One valine stands out on this target, because several residues from two different helices of the binder meet there. It lies on a target helix that mixes greasy side chains with charged ones, so a binder has to satisfy both. The target is a DUF2018 family protein from Sulfurimonas, and the sequence shown may be only one domain of it. The binder is a small protein of 66 residues. Both the structures and the outcomes described here are computed, not measured, and whether any of these designs really binds is unknown.

Target sequence: MSYSALFEDEEDIFGGSPRSKFMDVVFNANNDIVRQELENFIEKAATMELMLEEQLGEDVDDAIARYKNSHLDDVNTKTKSIFVEIMGSILSQSE

Starting binder sequence: SEELFRKMSDAELKKLFIPILKDQIKKTKNKQKKSFFKMALSEIRQTGNREYLIRLAVSVVIVILN

Predicted complex (target, then binder):
Amino acid sequence: MSYSALFEDEEDIFGGSPRSKFMDVVFNANNDIVRQELENFIEKAATMELMLEEQLGEDVDDAIARYKNSHLDDVNTKTKSIFVEIMGSILSQSE
Amino acid sequence: SEELFRKMSDAELKKLFIPILKDQIKKTKNKQKKSFFKMALSEIRQTGNREYLIRLAVSVVIVILN
């Protein structure tokens, strides 16, 4: 009996992380669904960068890096939220 | 339904969703949905962040209904 088989229930009990479950969902989902979700997210990101560029008047990448480094807990929580939202969207379309 | 969840306290949301998720984990046959519900249950139990809790709740409902 492999050692990894003994720990499968432990991962199920703890549910795994949003990041790891997101990757499992993406690698096992229909390619067309994943493509659409990626395109949607990329368009959203591009839109947000344009809005920030107009608002800030500075290099957006520098502003994002400073914000991330000074708000690590908030960024980490928001990252988990986005993983959960995209997972949910993919799963709701998968049958 | 996000509007409804925003009118509930964090404690009320947890009290509502924990039993729902336990039931879904028991009933759901799709492996990826079951794994998602297990992850969501764990996150709902441990989070102290209201916005994340609301996003978890919304995503759970979307997966249940579709």

That valine is V84 of the target. Around it lie M87, G88 and L91, which are nonpolar, and K80, S81 and E85, which are not. A second target helix contributes P18, K21, V25 and N28. The binder covers this surface with its helices 3 and 4: F36, M39, L56 and S59 all touch V84, while E43 forms a salt bridge with K80 and R55 forms one with E85. Each swap below is tried on the reference, meaning the best design so far. Try to guess each result from the chemistry before reading on.

The first swap is S35G, on helix 3. The model suggests that S35G leaves affinity for the target higher than before, so this design becomes the reference. In the starting design, S35 hydrogen-bonds to the target's K21. G35 has no side chain to do that and only grazes G15 and K21. Nearby, N30 gains a hydrogen bond to the backbone of E95, and Q32 moves from V25 to N28. A likely reason is that the smaller residue lets the two surfaces settle together better, which outweighs the lost bond.

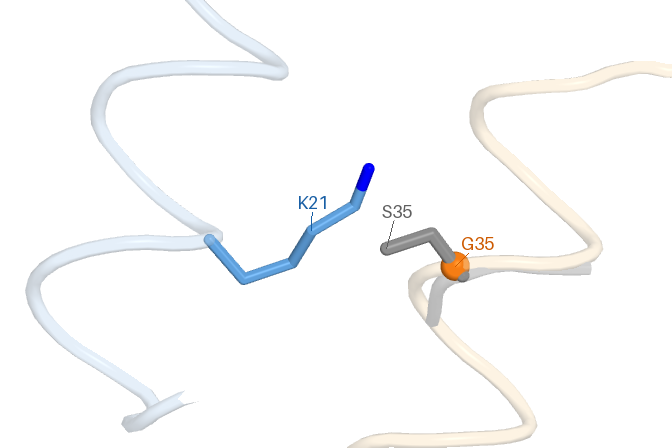
Close-up of S35G, with the old side chain in gray, the new residue in orange and the target's K21 in blue. Throughout, dashed lines are the polar contacts of just the one model drawn; some don't hold up in repeat predictions, and the text doesn't count them.

Next comes I62E, near the end of helix 4. Predicted consequence of I62E: preserved binding, and the reference stays as it was. I62 makes only slight contact with the target's G88 and S92. E62 rests against S92 instead. This spot seems to lie at the margin of the interface, where trading a greasy side chain for a charged one costs little and earns little.

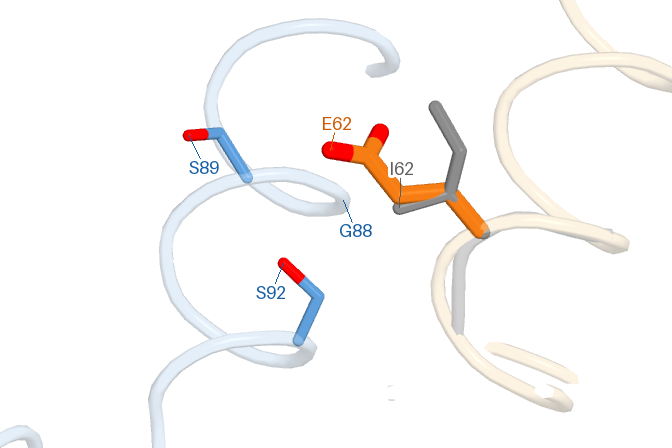
Close-up of I62E, with the target's G88, S89 and S92 drawn.

Q46K changes a residue towards the end of helix 3. Under Q46K, the predicted affinity of this binder does not move, so the reference is kept. Neither Q46 nor K46 holds a steady contact with the target. The swap adds a positive charge, but with no settled partner for it, a flat result is unsurprising.

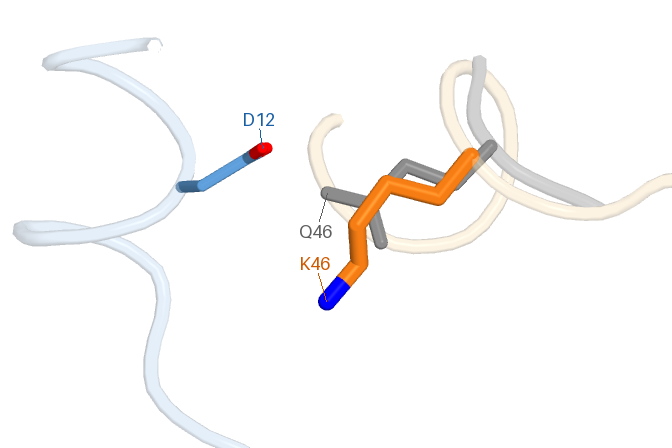
Close-up of Q46K, with the target's D12 drawn.

Y52F removes a single hydroxyl group from a ring on helix 4. According to the prediction, the Y52F variant binds the target worse than the running best, and it is set aside. Y52 lies against the target's T77, K80 and S81. F52 keeps K80 and S81 and reaches V84, but loses T77. The ring is still there, so the likely cost is the hydroxyl, a polar group in a largely polar patch.

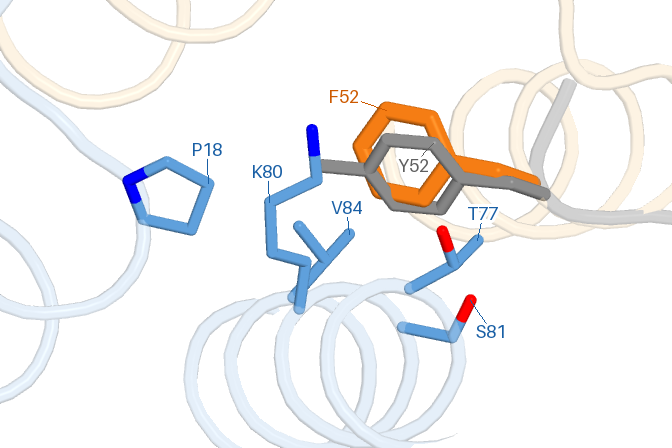
Close-up of Y52F, with the target's P18, T77, K80, S81 and V84 drawn.

N30D sits in the loop before helix 3. The model suggests that N30D leaves affinity for the target where it was, and the reference does not change. The side chain of N30 hydrogen-bonds to the backbone of the target's E95. D30 loses that bond and only brushes E95. Aspartate is about the same size but carries a negative charge, which is not an obvious match for a glutamate. That the loss goes unpunished hints that this bond contributes little.

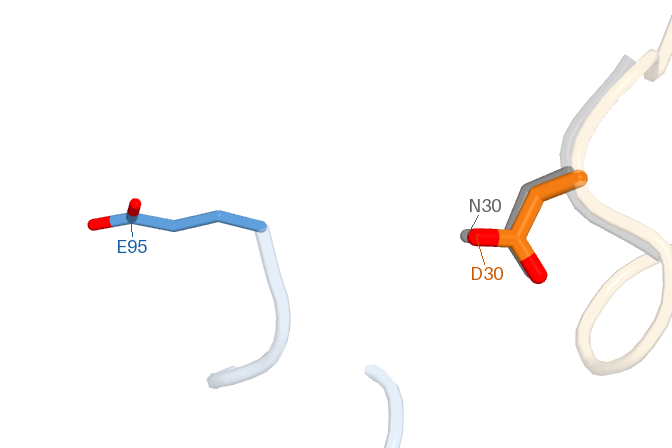
Close-up of N30D, with the target's E95 drawn.

Y52R returns to helix 4, replacing the tyrosine with a long, positively charged side chain. Predicted consequence of Y52R: much weakened binding, so Y52 stays in the reference. The tyrosine's contacts with T77, K80 and S81 are the ones at stake. For R52 the model cannot settle on a reliable placement, so its new contacts can't be read. One plausible reason for the large drop is charge: K80 is also positive, and arginine offers no aromatic ring in exchange.

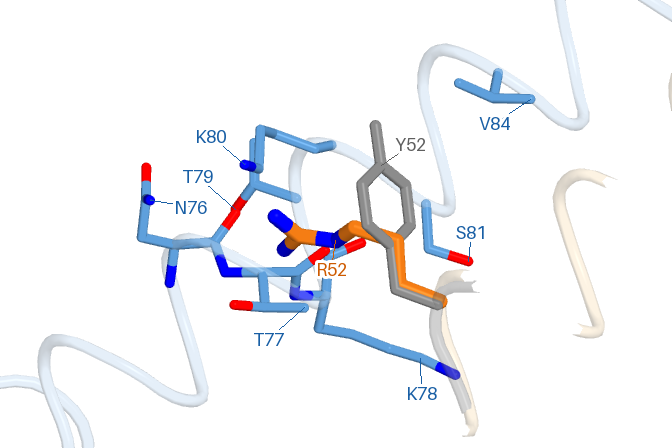
Close-up of Y52R, laid onto the earlier design's pose, with the target's N76, T77, K78, T79, K80, S81 and V84 drawn.

M39T shortens a greasy side chain on helix 3 and makes it polar. Under M39T, the predicted affinity of this binder does not move, and the reference keeps its methionine. M39 nestles against the target's P18, K21, V84 and M87. T39 keeps only P18 from that group, but its side chain hydrogen-bonds to the backbone of G15 and G16. Nearby, K38 gains a hydrogen bond to the backbone of D12. The new polar contacts probably make up for the lost greasy ones.

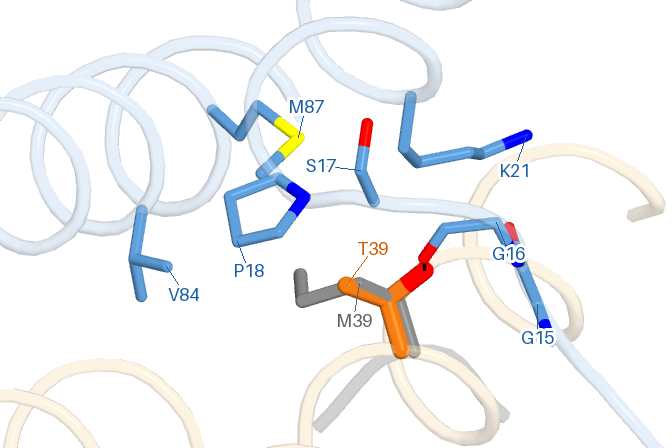
Close-up of M39T, with the target's G15, G16, S17, P18, K21, V84 and M87 drawn.

I62P puts a proline near the end of helix 4. According to the prediction, the I62P variant binds the target no differently from the running best, which remains the reference. I62 has light contact with G88 and S92, and P62 keeps only a light touch on S92. Meanwhile S59 comes to rest against V84. Proline usually disturbs a helix, but so close to the chain's end there is little helix left to disturb. As with the glutamate tried here, the position seems tolerant.

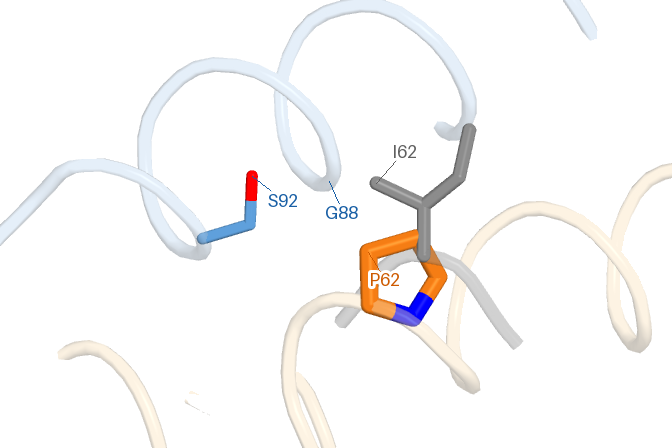
Close-up of I62P, with the target's G88 and S92 drawn.

R55Q replaces a charged side chain on helix 4 with a neutral, polar one. The model suggests that R55Q leaves affinity for the target higher than before, so the reference now carries both S35G and R55Q. R55 forms a salt bridge with the target's E85. Q55 gives that up but stays against S81 and E85. Nearby, S59 gains contact with V84 and a hydrogen bond to its backbone. Perhaps the charged pair costs more to bury than it returns, though the contacts alone do not prove it.

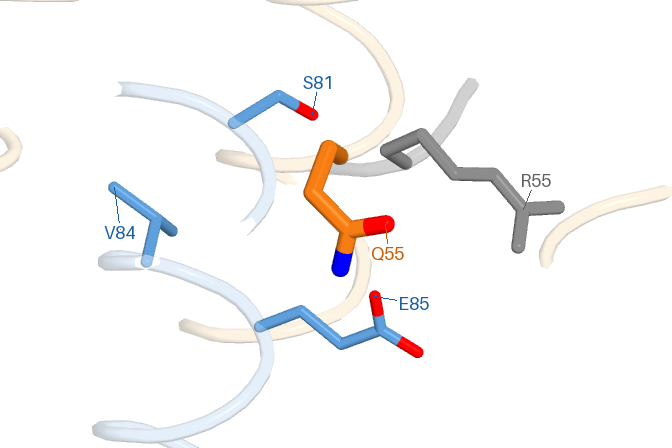
Close-up of R55Q, with the target's S81, V84 and E85 drawn.

G35Y takes the smallest residue on helix 3 and makes it one of the largest. Predicted consequence of G35Y: much weakened binding, and glycine stays in the reference. G35 only skims the target's K21, whereas Y35 lies firmly against it. Yet Q32 loses its contact with N28. One more contact does not rescue the design, probably because a bulky ring is too large for this spot, where even serine is predicted to do less well than glycine.

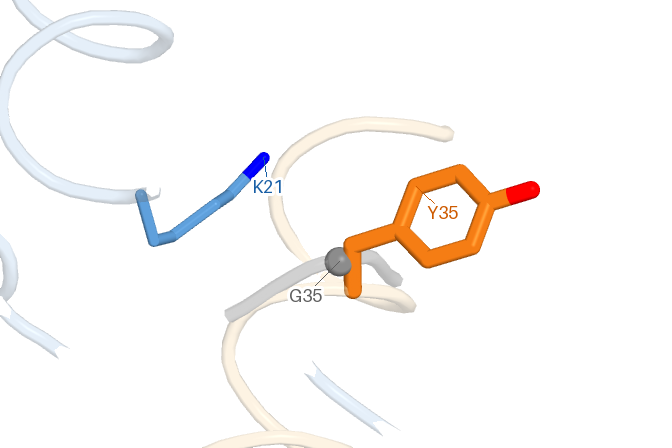
Close-up of G35Y, with the target's K21 drawn.

I44V trims one carbon from a residue on helix 3. Under I44V, the predicted affinity of this binder does not move, and the reference is unchanged. Neither I44 nor V44 has a steady contact with the target. Both are greasy and nearly the same size, so the swap gives the interface little to respond to.

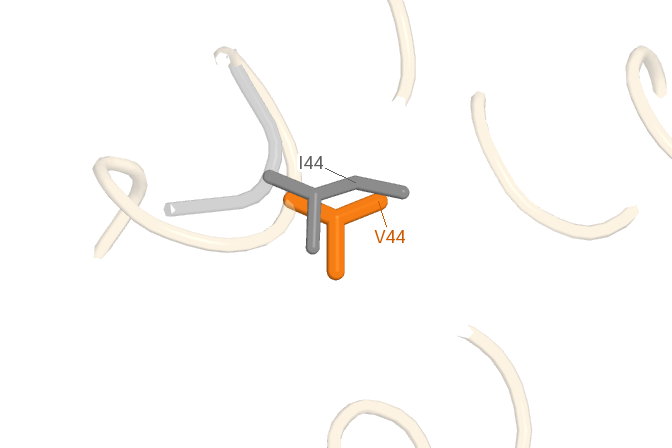
Close-up of I44V, with no target residue close enough to be drawn.

S9T adds a methyl group in a loop near the start of the binder. According to the prediction, the S9T variant binds the target no differently from the running best, so the reference stands. Neither S9 nor T9 has a steady contact with the target. The two side chains share a hydroxyl and differ little in size, which fits a flat result.

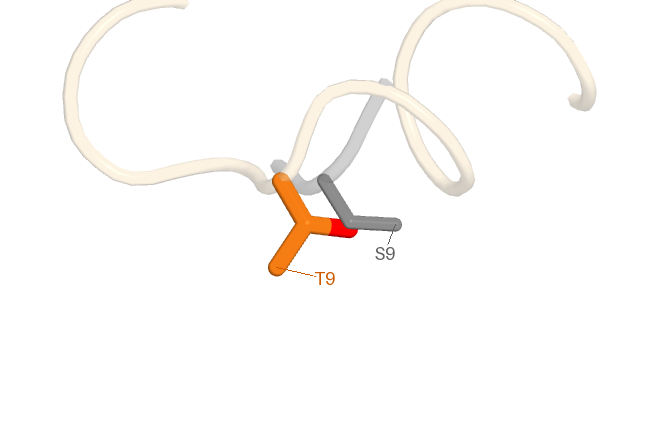
Close-up of S9T, with no target residue close enough to be drawn.

Q32L turns a polar side chain on helix 3 into a greasy one. The model suggests that Q32L leaves affinity for the target where it was, and the reference keeps its glutamine. Q32 hydrogen-bonds to the target's K21 and rests on N28. L32 loses the bond but spreads over D24, V25, N28 and A29, while I62 comes into contact with S92. Here a polar interaction seems to be exchanged for greasy contact of similar worth.

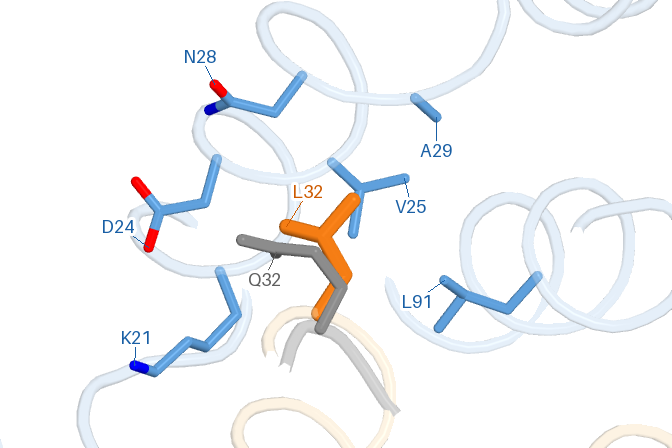
Close-up of Q32L, with the target's K21, D24, V25, N28, A29 and L91 drawn.

K26E reverses a charge on helix 2. Predicted consequence of K26E: preserved binding, with no change to the reference. Neither K26 nor E26 has a steady contact with the target. Even a full reversal of charge appears to matter little when the side chain has no settled partner.

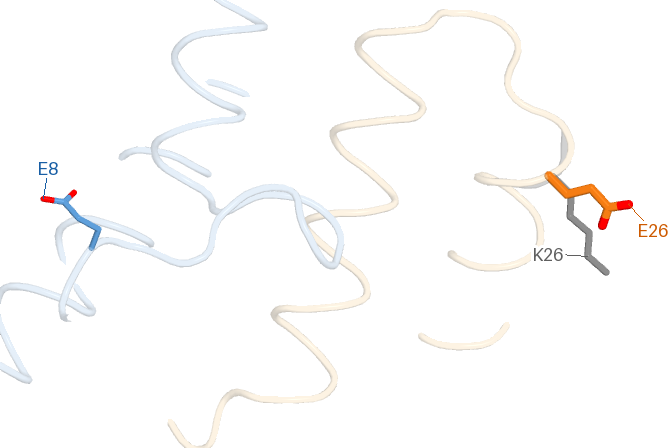
Close-up of K26E, with the target's E8 drawn.

Q55Y places an aromatic ring on helix 4. Under Q55Y, the predicted affinity of this binder moves downward, so Q55 stays in the reference. Y55 keeps the contacts with the target's S81 and E85 and adds a hydrogen bond to K78. On contacts alone it should do at least as well, so they do not explain the drop. The ring's extra bulk is a possible reason.

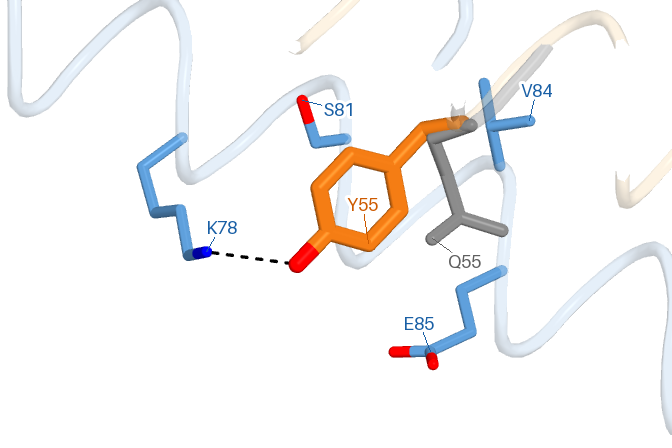
Close-up of Q55Y, with the target's K78, S81, V84 and E85 drawn.

Y52F appears again, now with Q55 beside it rather than R55. According to the prediction, the Y52F variant binds the target far worse than the running best, and the reference keeps Y52. In this setting Y52 touches T77, K80, S81 and V84. F52 keeps all of these except T77, and Q55 gains contact with V84. As before, the hydroxyl and the T77 contact disappear together, and more greasy contact nearby does not make up for them. Why the drop is larger this time is not clear from the contacts.

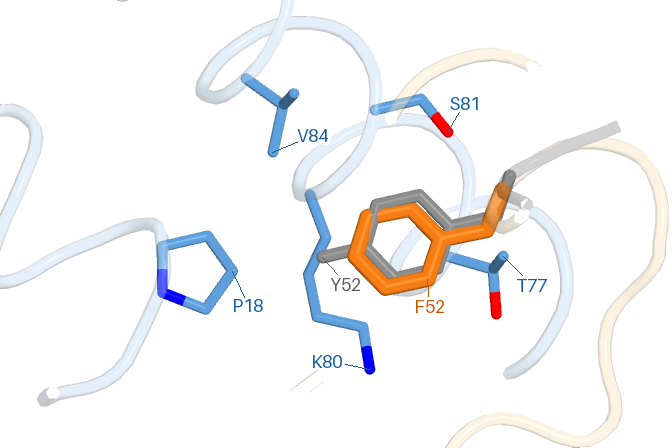
Close-up of Y52F in the design that carries Q55, with the target's P18, T77, K80, S81 and V84 drawn.

L56A cuts back a greasy side chain on helix 4. The model suggests that L56A leaves affinity for the target lower than before, so the leucine is kept. L56 sits against the target's V84, while A56 scarcely reaches it. F36 picks up contact with G88, but that is not enough. Alanine is probably too small to fill the space beside the valine.

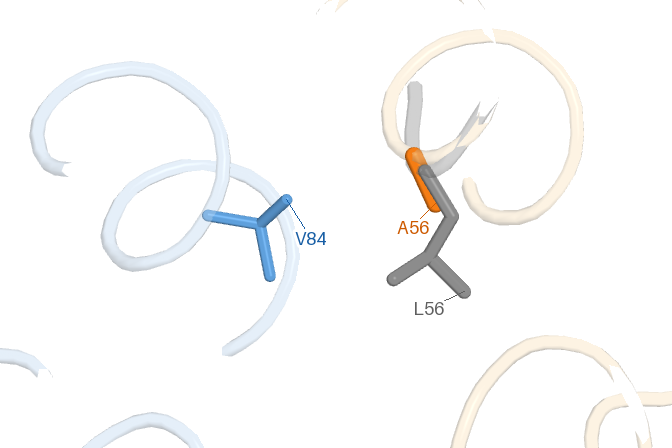
Close-up of L56A, with the target's V84 drawn.

The best design overall is therefore the reference that carries S35G and R55Q, and it is predicted to bind far better than the starting design.

Final binder sequence: SEELFRKMSDAELKKLFIPILKDQIKKTKNKQKKGFFKMALSEIRQTGNREYLIQLAVSVVIVILN

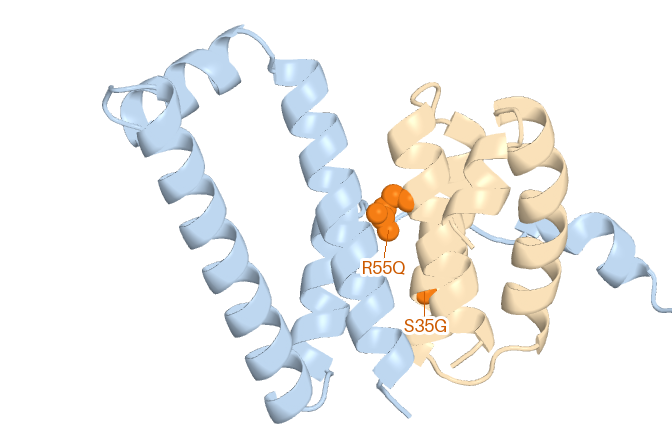
The whole final complex, with the target in pale blue, the binder in pale orange and the side chains that differ from the start shown as orange spheres.

What does this target want from a binder? The predictions favor a tyrosine at position 52, where an aromatic ring with a hydroxyl meets T77, K80, S81 and V84. Phenylalanine falls short in both settings tried, and arginine fares far worse. Beside V84, position 56 favors a side chain with the bulk of leucine over alanine.

Position 35 wants to stay small: glycine is favored over serine, and tyrosine is strongly disfavored. Position 55, facing S81 and E85, favors the neutral, polar glutamine over both arginine and tyrosine. An extra salt bridge or hydrogen bond is therefore no guarantee of a better design.

Other contact positions are more forgiving. Position 39 accepts methionine or threonine, position 32 accepts glutamine or leucine, and position 30 accepts asparagine or aspartate. Position 62 tolerates isoleucine, glutamate or proline. Swaps at positions without steady contact, such as 9, 26, 44 and 46, are predicted to change little.

Several residues of the final interface were never varied, so their importance is only suggested by their contacts. F36 covers V84, M87 and L91, V63 meets G88 and L91, and E43 pairs its negative charge with K80. Keeping greasy side chains over the greasy patch and an acid near K80 is a sensible default. What to avoid, by these predictions, is bulk at 35, a positive charge or a missing hydroxyl at 52, and a shortened side chain at 56.